Mutating a nanobody against a DUF3363 domain-containing protein

Our starting design is a 126-residue nanobody that sits with its CDR2 and CDR3 loops against helices and strands of a DUF3363 domain-containing protein from Alphaproteobacteria.

Target: MLKKLERQEVSKVADKLSEKLGKQYIPTATGDSINGTYTKPIELASGRYAIIEQSKEFNLVPWRSVLERSRNQLVTGKVGGSGISWQIGKRRGIGR

Starting design: QVQLVESGGGLVQAGGSLRLSCAASGLTFDDYIMAWFRRAPGKEREFVAAINVEFGLTYYADSVKGRFTISRDHAKNTVSLQMNSLRPEDTAVYYCAAKSVDRGGPFYDPDAYQYWGQGTRVTVSA

This is the structural model for those sequences.
Amino acid sequence: MLKKLERQEVSKVADKLSEKLGKQYIPTATGDSINGTYTKPIELASGRYAIIEQSKEFNLVPWRSVLERSRNQLVTGKVGGSGISWQIGKRRGIGR
Amino acid sequence: QVQLVESGGGLVQAGGSLRLSCAASGLTFDDYIMAWFRRAPGKEREFVAAINVEFGLTYYADSVKGRFTISRDHAKNTVSLQMNSLRPEDTAVYYCAAKSVDRGGPFYDPDAYQYWGQGTRVTVSA
């Protein structure tokens, strides 16, 4: 019940965000990798989400506190069964 | 020095309409969720409506859906609540509130809101 209502809310909001941002919404599934810029949090009835933007696309994913300091920065995440595992920090090397 | 100033309250007969306004100053409007809450005599403050200012996403309490409409005006930094088909149970003091989008907590929880207006009284007579 709650996950079905969450998906319905996310889909409706994603349509509105897609129109405002001029980008295509890409839903996430278990096993996906997410690479993009965390531009802004957004509060929905079902909870707090993060907007992750690429050049022509965006994801709308559950927000996690690990993202708090990464506003407007490149983030990388892997979608698992219990949520998204975020990799944040300087492990990408100098100059990146 | 954020200030929220409500206006538009008054006495109205059941079935009538009122429009409340909330002028916001001292904040970056697009960074906020703006909301209306109300407190009826002898009751706790309850959620009425909220709007994410940047994206125009709106949410309503079930008791007001279809009768109330929240909107915003970027040019005036103003949030409005159009209240139609008013009922005696809508009688309350109505408060405008603001919550930064960066602040945690759900939009329907008054404890999540940082800034509050003084309130405007709405009385709906039978």

Numbering runs sequentially along each chain, without an antibody scheme. In the binder's CDR2, Phe55 nestles among target Leu17, Lys20, Lys40, Ile42 and Ile51. In CDR3, Val101 and Asp102 make backbone hydrogen bonds to target Arg48, and Asp102 pairs with target Arg71. CDR1 rests Ile33 against target Glu43.

Every structure and binding effect here is computed, not measured. Each trial mutates the best binder so far, called the template.

Problem 1. Asp111 in CDR3 has no steady target contact. Were the binder to carry Asp111→Ser, how would it fare?

Solution. Likely on par with the template, which stays. Serine finds no partner either, so this charge probably matters little.

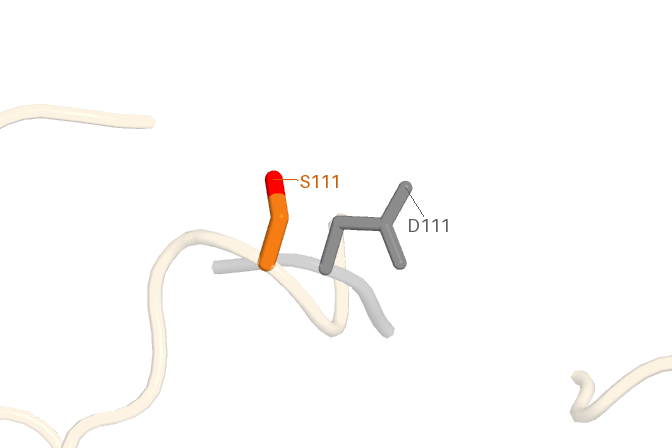
Asp111→Ser, with the old side chain gray and the new orange; target residues, otherwise blue, are too distant to appear. These views use one predicted model apiece and draw its polar contacts as dashes; the discussion ignores those that don't recur across predictions.

Problem 2. Gly56 in CDR2 makes a backbone hydrogen bond to target Lys16. How does Gly56→Asp look for binding?

Solution. Promising: predicted binding improves, and this becomes the template. Aspartate keeps the hydrogen bond and adds a salt bridge with that lysine, the probable source of the gain.

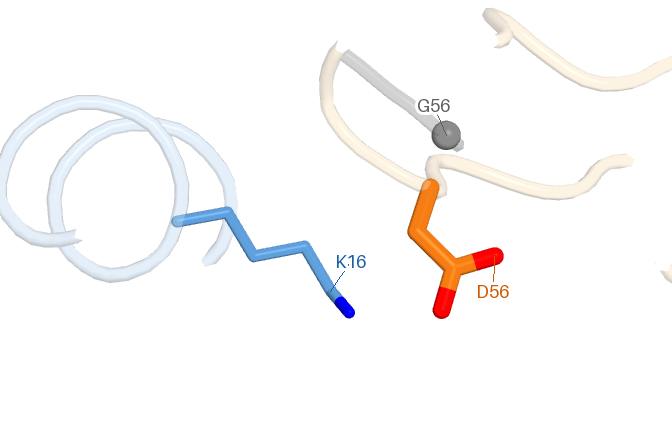
Gly56→Asp beside target Lys16.

Problem 3. Glu54 in CDR2 forms a salt bridge with target Lys40. How does Glu54→Asp alter recognition?

Solution. Predicted recognition worsens sharply, and the template stands. No reliable pose emerges. Aspartate is one carbon shorter, and the lost reach may matter when nothing else compensates.

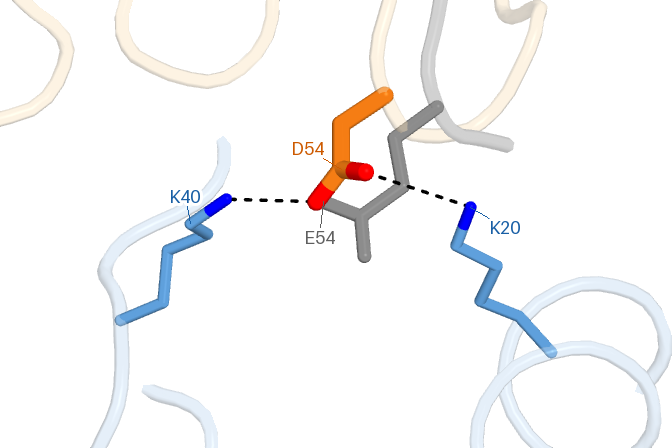
Glu54→Asp with target Lys20 and Lys40.

Problem 4. Gly105 in CDR3 only grazes target Glu43. How would a binder carrying Gly105→Tyr fare?

Solution. Likely worse than the template, so glycine stays. Tyrosine makes no better contact, and binder Asp56 loses its salt bridge with target Lys16. Perhaps the loop needs glycine's flexibility to seat the binder.

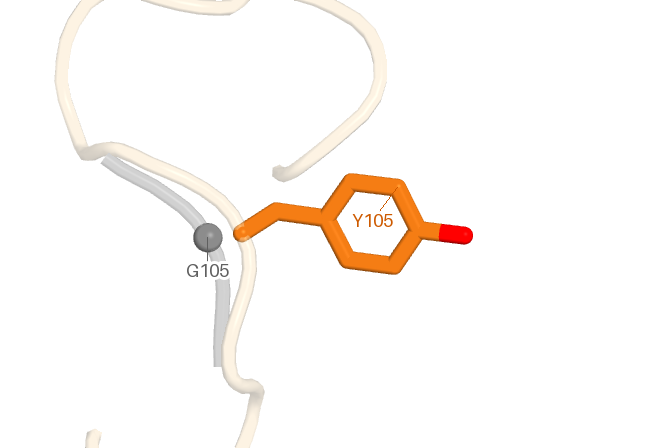
Gly105→Tyr, with no target residue near enough to draw.

Problem 5. Tyr59 in CDR2 leans on target Ala45. How does Tyr59→Lys look for binding?

Solution. Poor; predicted binding deteriorates greatly, and tyrosine stays. The variant cannot be placed with confidence. A flexible, charged chain probably covers alanine's methyl group less well than a ring does.

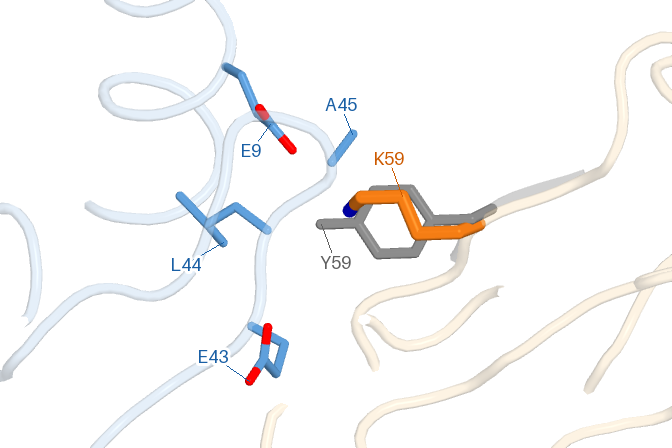
Tyr59→Lys with target Glu9, Glu43, Leu44 and Ala45.

Problem 6. Leu57 in CDR2 lies against target Val13, Lys16 and Ile42. How does Leu57→Lys alter recognition?

Solution. Modelled recognition is far worse, so leucine stays. The pose becomes uncertain, plausibly because a positive charge suits neither the greasy patch nor the target lysine beside it.

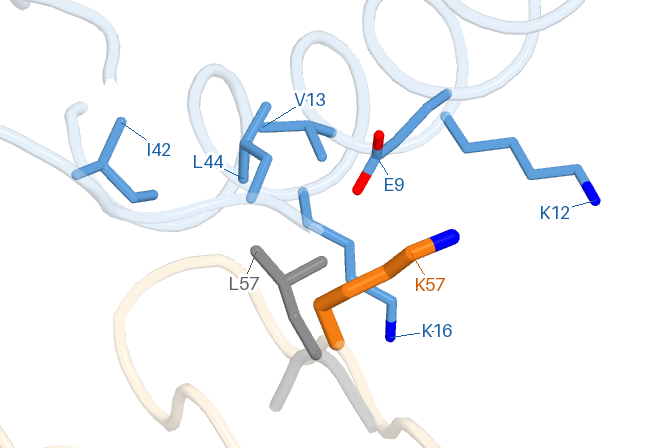
Leu57→Lys, laid onto the template's pose, with target Val13, Lys16, Ile42 and their neighbours.

Problem 7. Phe107 in CDR3 covers target Leu44 and Ala45. Were the binder to carry Phe107→Asn, how would it fare?

Solution. Likely far worse than the template, which is retained. No convincing placement appears. Small, polar asparagine presumably cannot replace the ring on this nonpolar surface.

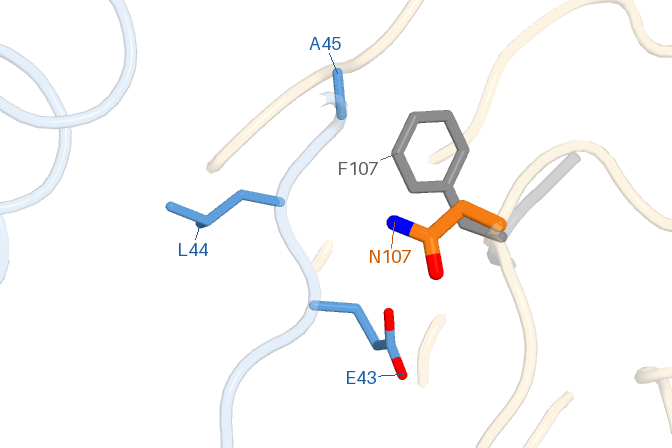
Phe107→Asn with target Glu43, Leu44 and Ala45.

Problem 8. Glu54 pairs with target Lys40, while Gly104 in CDR3 brushes target Glu43 and Arg48. How does Glu54→Asp + Gly104→Val look for binding?

Solution. Promising: computed binding improves, and both mutations enter the template. Asp54 forms salt bridges with target Lys20 and Lys40, plus a backbone hydrogen bond to the former. Val104 packs against target Arg48 and Trp63. Binder Lys99 gains a salt bridge and Gly105 a backbone hydrogen bond, both with target Glu43, while binder Phe55 picks up packing against target Lys40.

Since Glu54→Asp alone fares badly, valine makes the difference, perhaps by anchoring a pose that suits the shorter acid. Whether aspartate itself helps is unknown, because valine is not tried alone.

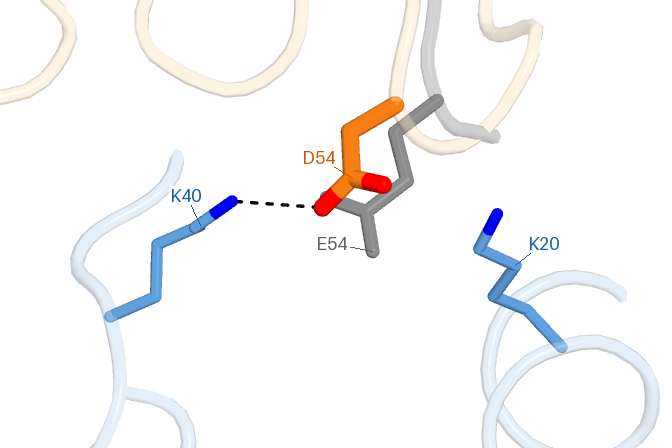
Glu54→Asp, one mutation of the pair, with target Lys20 and Lys40.

Problem 9. Asp56 now makes only its backbone hydrogen bond to target Lys16, and Ser100 in CDR3 has no lasting target contact. How does Asp56→Gly + Ser100→Asn alter recognition?

Solution. Predicted recognition is essentially unchanged, and the template stays. Gly56 merely skims that lysine, and Asn100 finds no partner. With its salt bridge already gone, Asp56 may matter less than before.

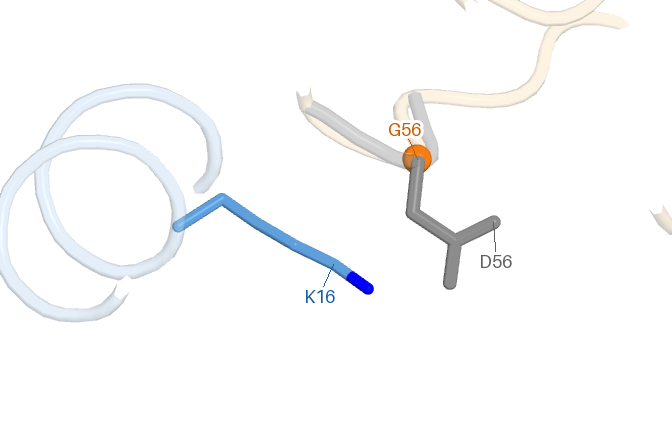
Asp56→Gly beside target Lys16.

Problem 10. Gln114 in CDR3 does not steadily engage the target. How would the binder fare with Gln114→Glu?

Solution. Likely level with the template, so glutamine stays. Glutamate is equally unengaged. A salt bridge appears between binder Asp31 and target Lys40, without evident benefit.

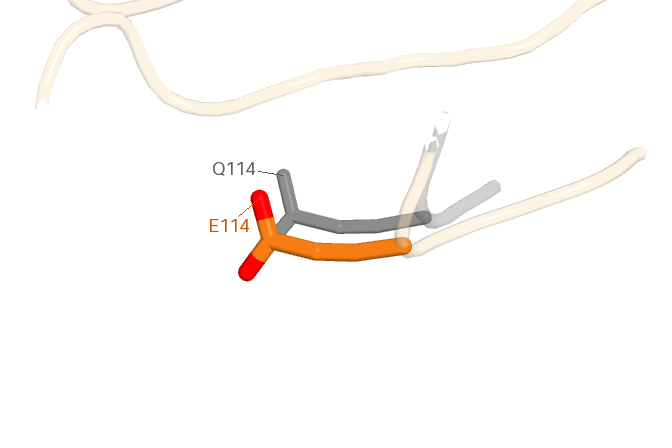
Gln114→Glu, with no target residue in drawing range.

Problem 11. Val104 rests on target Arg48 and Trp63, and Phe107 on target Leu44 and Ala45. How does Val104→Ile + Phe107→Arg look for binding?

Solution. Poor; expected binding falls steeply, and neither mutation is kept. There is no dependable pose. Putting a charge on the nonpolar patch is the likelier cause, given asparagine's result there, but isoleucine's bulk could contribute.

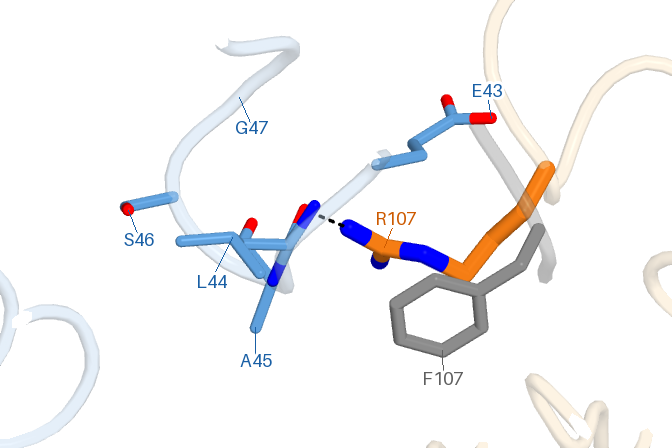
Phe107→Arg with target Glu43 through Gly47.

Problem 12. Phe55 contacts target Leu17, Lys20, Lys40, Ile42 and Ile51, while Phe107 covers target Leu44 and Ala45. How does Phe55→Leu + Phe107→Tyr alter recognition?

Solution. Recognition is predicted to worsen, so both phenylalanines stay. Tyr107 preserves the packing, but Leu55 misses target Lys40 and Ile51. At target Glu43, binder Tyr59 gains a hydrogen bond to the backbone while Gly105 loses its own bond. Leucine may underfill its site, though the two effects cannot be separated.

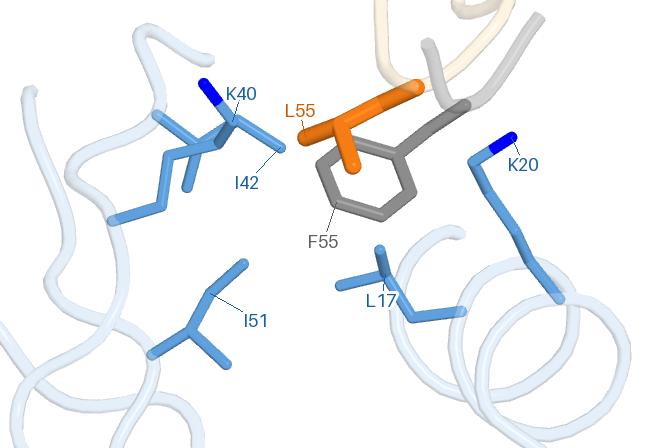
Phe55→Leu among target Leu17, Lys20, Lys40, Ile42 and Ile51.

Problem 13. Asn52 in CDR2 makes glancing contact with target Ile42. Were the binder to carry Asn52→Asp, how would it fare?

Solution. Likely better than the template, which it replaces. Asp52 still only brushes that isoleucine, but binder Val101 now packs against target Lys40 and Pro41. Aspartate's own contacts do not explain the gain; longer-range attraction to that lysine is one possibility.

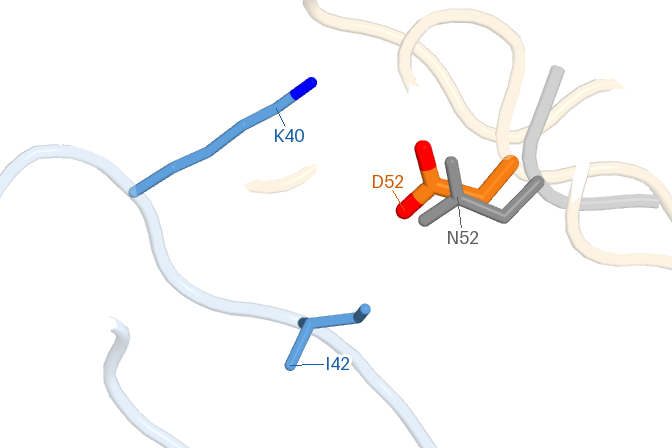
Asn52→Asp with target Lys40 and Ile42.

Problem 14. Asp56 has its backbone hydrogen bond to target Lys16, and Pro106 in CDR3 scarcely reaches target Glu43. How does Asp56→Ser + Pro106→Ile look for binding?

Solution. Poor; modelled binding deteriorates severely, and the template stands. The binder has no well-defined placement. Because position 56 accepts glycine in trial 9, suspicion falls on losing proline's stiffening of the loop, although neither mutation is tested alone.

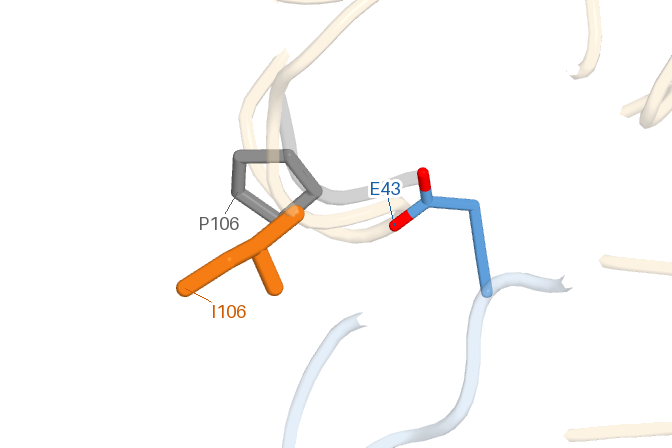
Pro106→Ile beside target Glu43.

Problem 15. Val101 sits against target Lys40 and Pro41, with a backbone hydrogen bond to target Arg48. How does Val101→Phe alter recognition?

Solution. Computed recognition becomes much worse, so valine stays. Phe101 keeps those contacts except for target Pro41. Binder Asp102 and Arg103 lose backbone hydrogen bonds to target Arg48, and binder Asp31 loses a salt bridge with target Arg71. The large ring probably pushes the loop out of place.

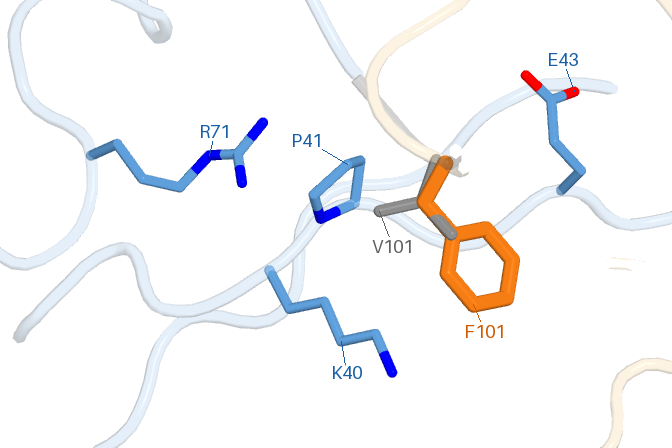
Val101→Phe with target Lys40, Pro41, Glu43 and Arg71.

Problem 16. Asp109 in CDR3 has no stable partner on the target. How would the binder fare with Asp109→Ser?

Solution. Likely on par with the template, which is kept. Serine also lacks a steady contact, which probably explains the indifference.

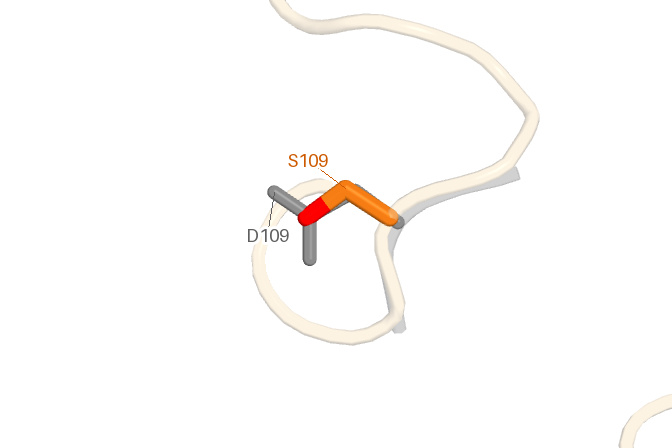
Asp109→Ser, with no target residue close enough to show.

The best design comes from trial 13 and carries Asn52→Asp + Glu54→Asp + Gly56→Asp + Gly104→Val. It is predicted to bind far better than the start, with moderate confidence in its interface.

Final design: QVQLVESGGGLVQAGGSLRLSCAASGLTFDDYIMAWFRRAPGKEREFVAAIDVDFDLTYYADSVKGRFTISRDHAKNTVSLQMNSLRPEDTAVYYCAAKSVDRVGPFYDPDAYQYWGQGTRVTVSA

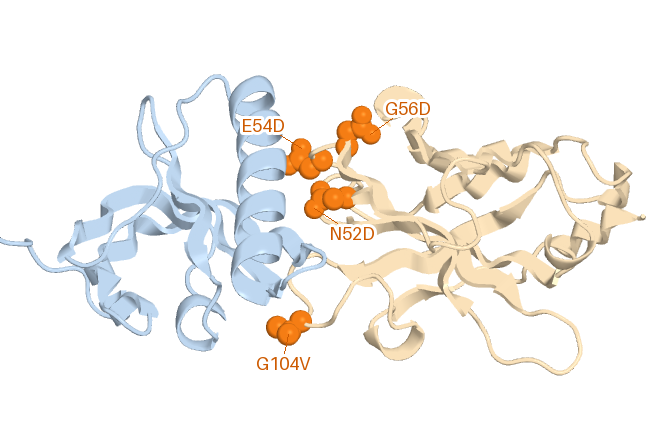
The final complex, with the target pale blue, the binder pale orange and side chains that differ from the start as orange spheres.

What, then, does this target want? The predictions favor a CDR2 with acids at positions 52, 54 and 56, near target Lys16, Lys20 and Lys40, although the short acid at 54 succeeds only alongside Val104 and the acid at 56 seems dispensable later. They also favor nonpolar bulk at binder Phe55 and Leu57, around target Ile42, and tyrosine at 59, which ends up hydrogen-bonded to the backbone of target Glu43.

In CDR3, they favor compact valines at 101 and 104 and an aromatic ring at 107 over target Leu44 and Ala45. Gly105 and probably Pro106 are worth keeping, as are the loop's backbone hydrogen bonds to target Arg48 and the salt bridges from binder Lys99 and Asp102 to target Glu43 and Arg71. The predictions disfavor lysine at binder positions 57 and 59, a small polar or charged residue at 107, and large rings at 101 or 105, while the mutations tried at 109, 111 and 114 offer little.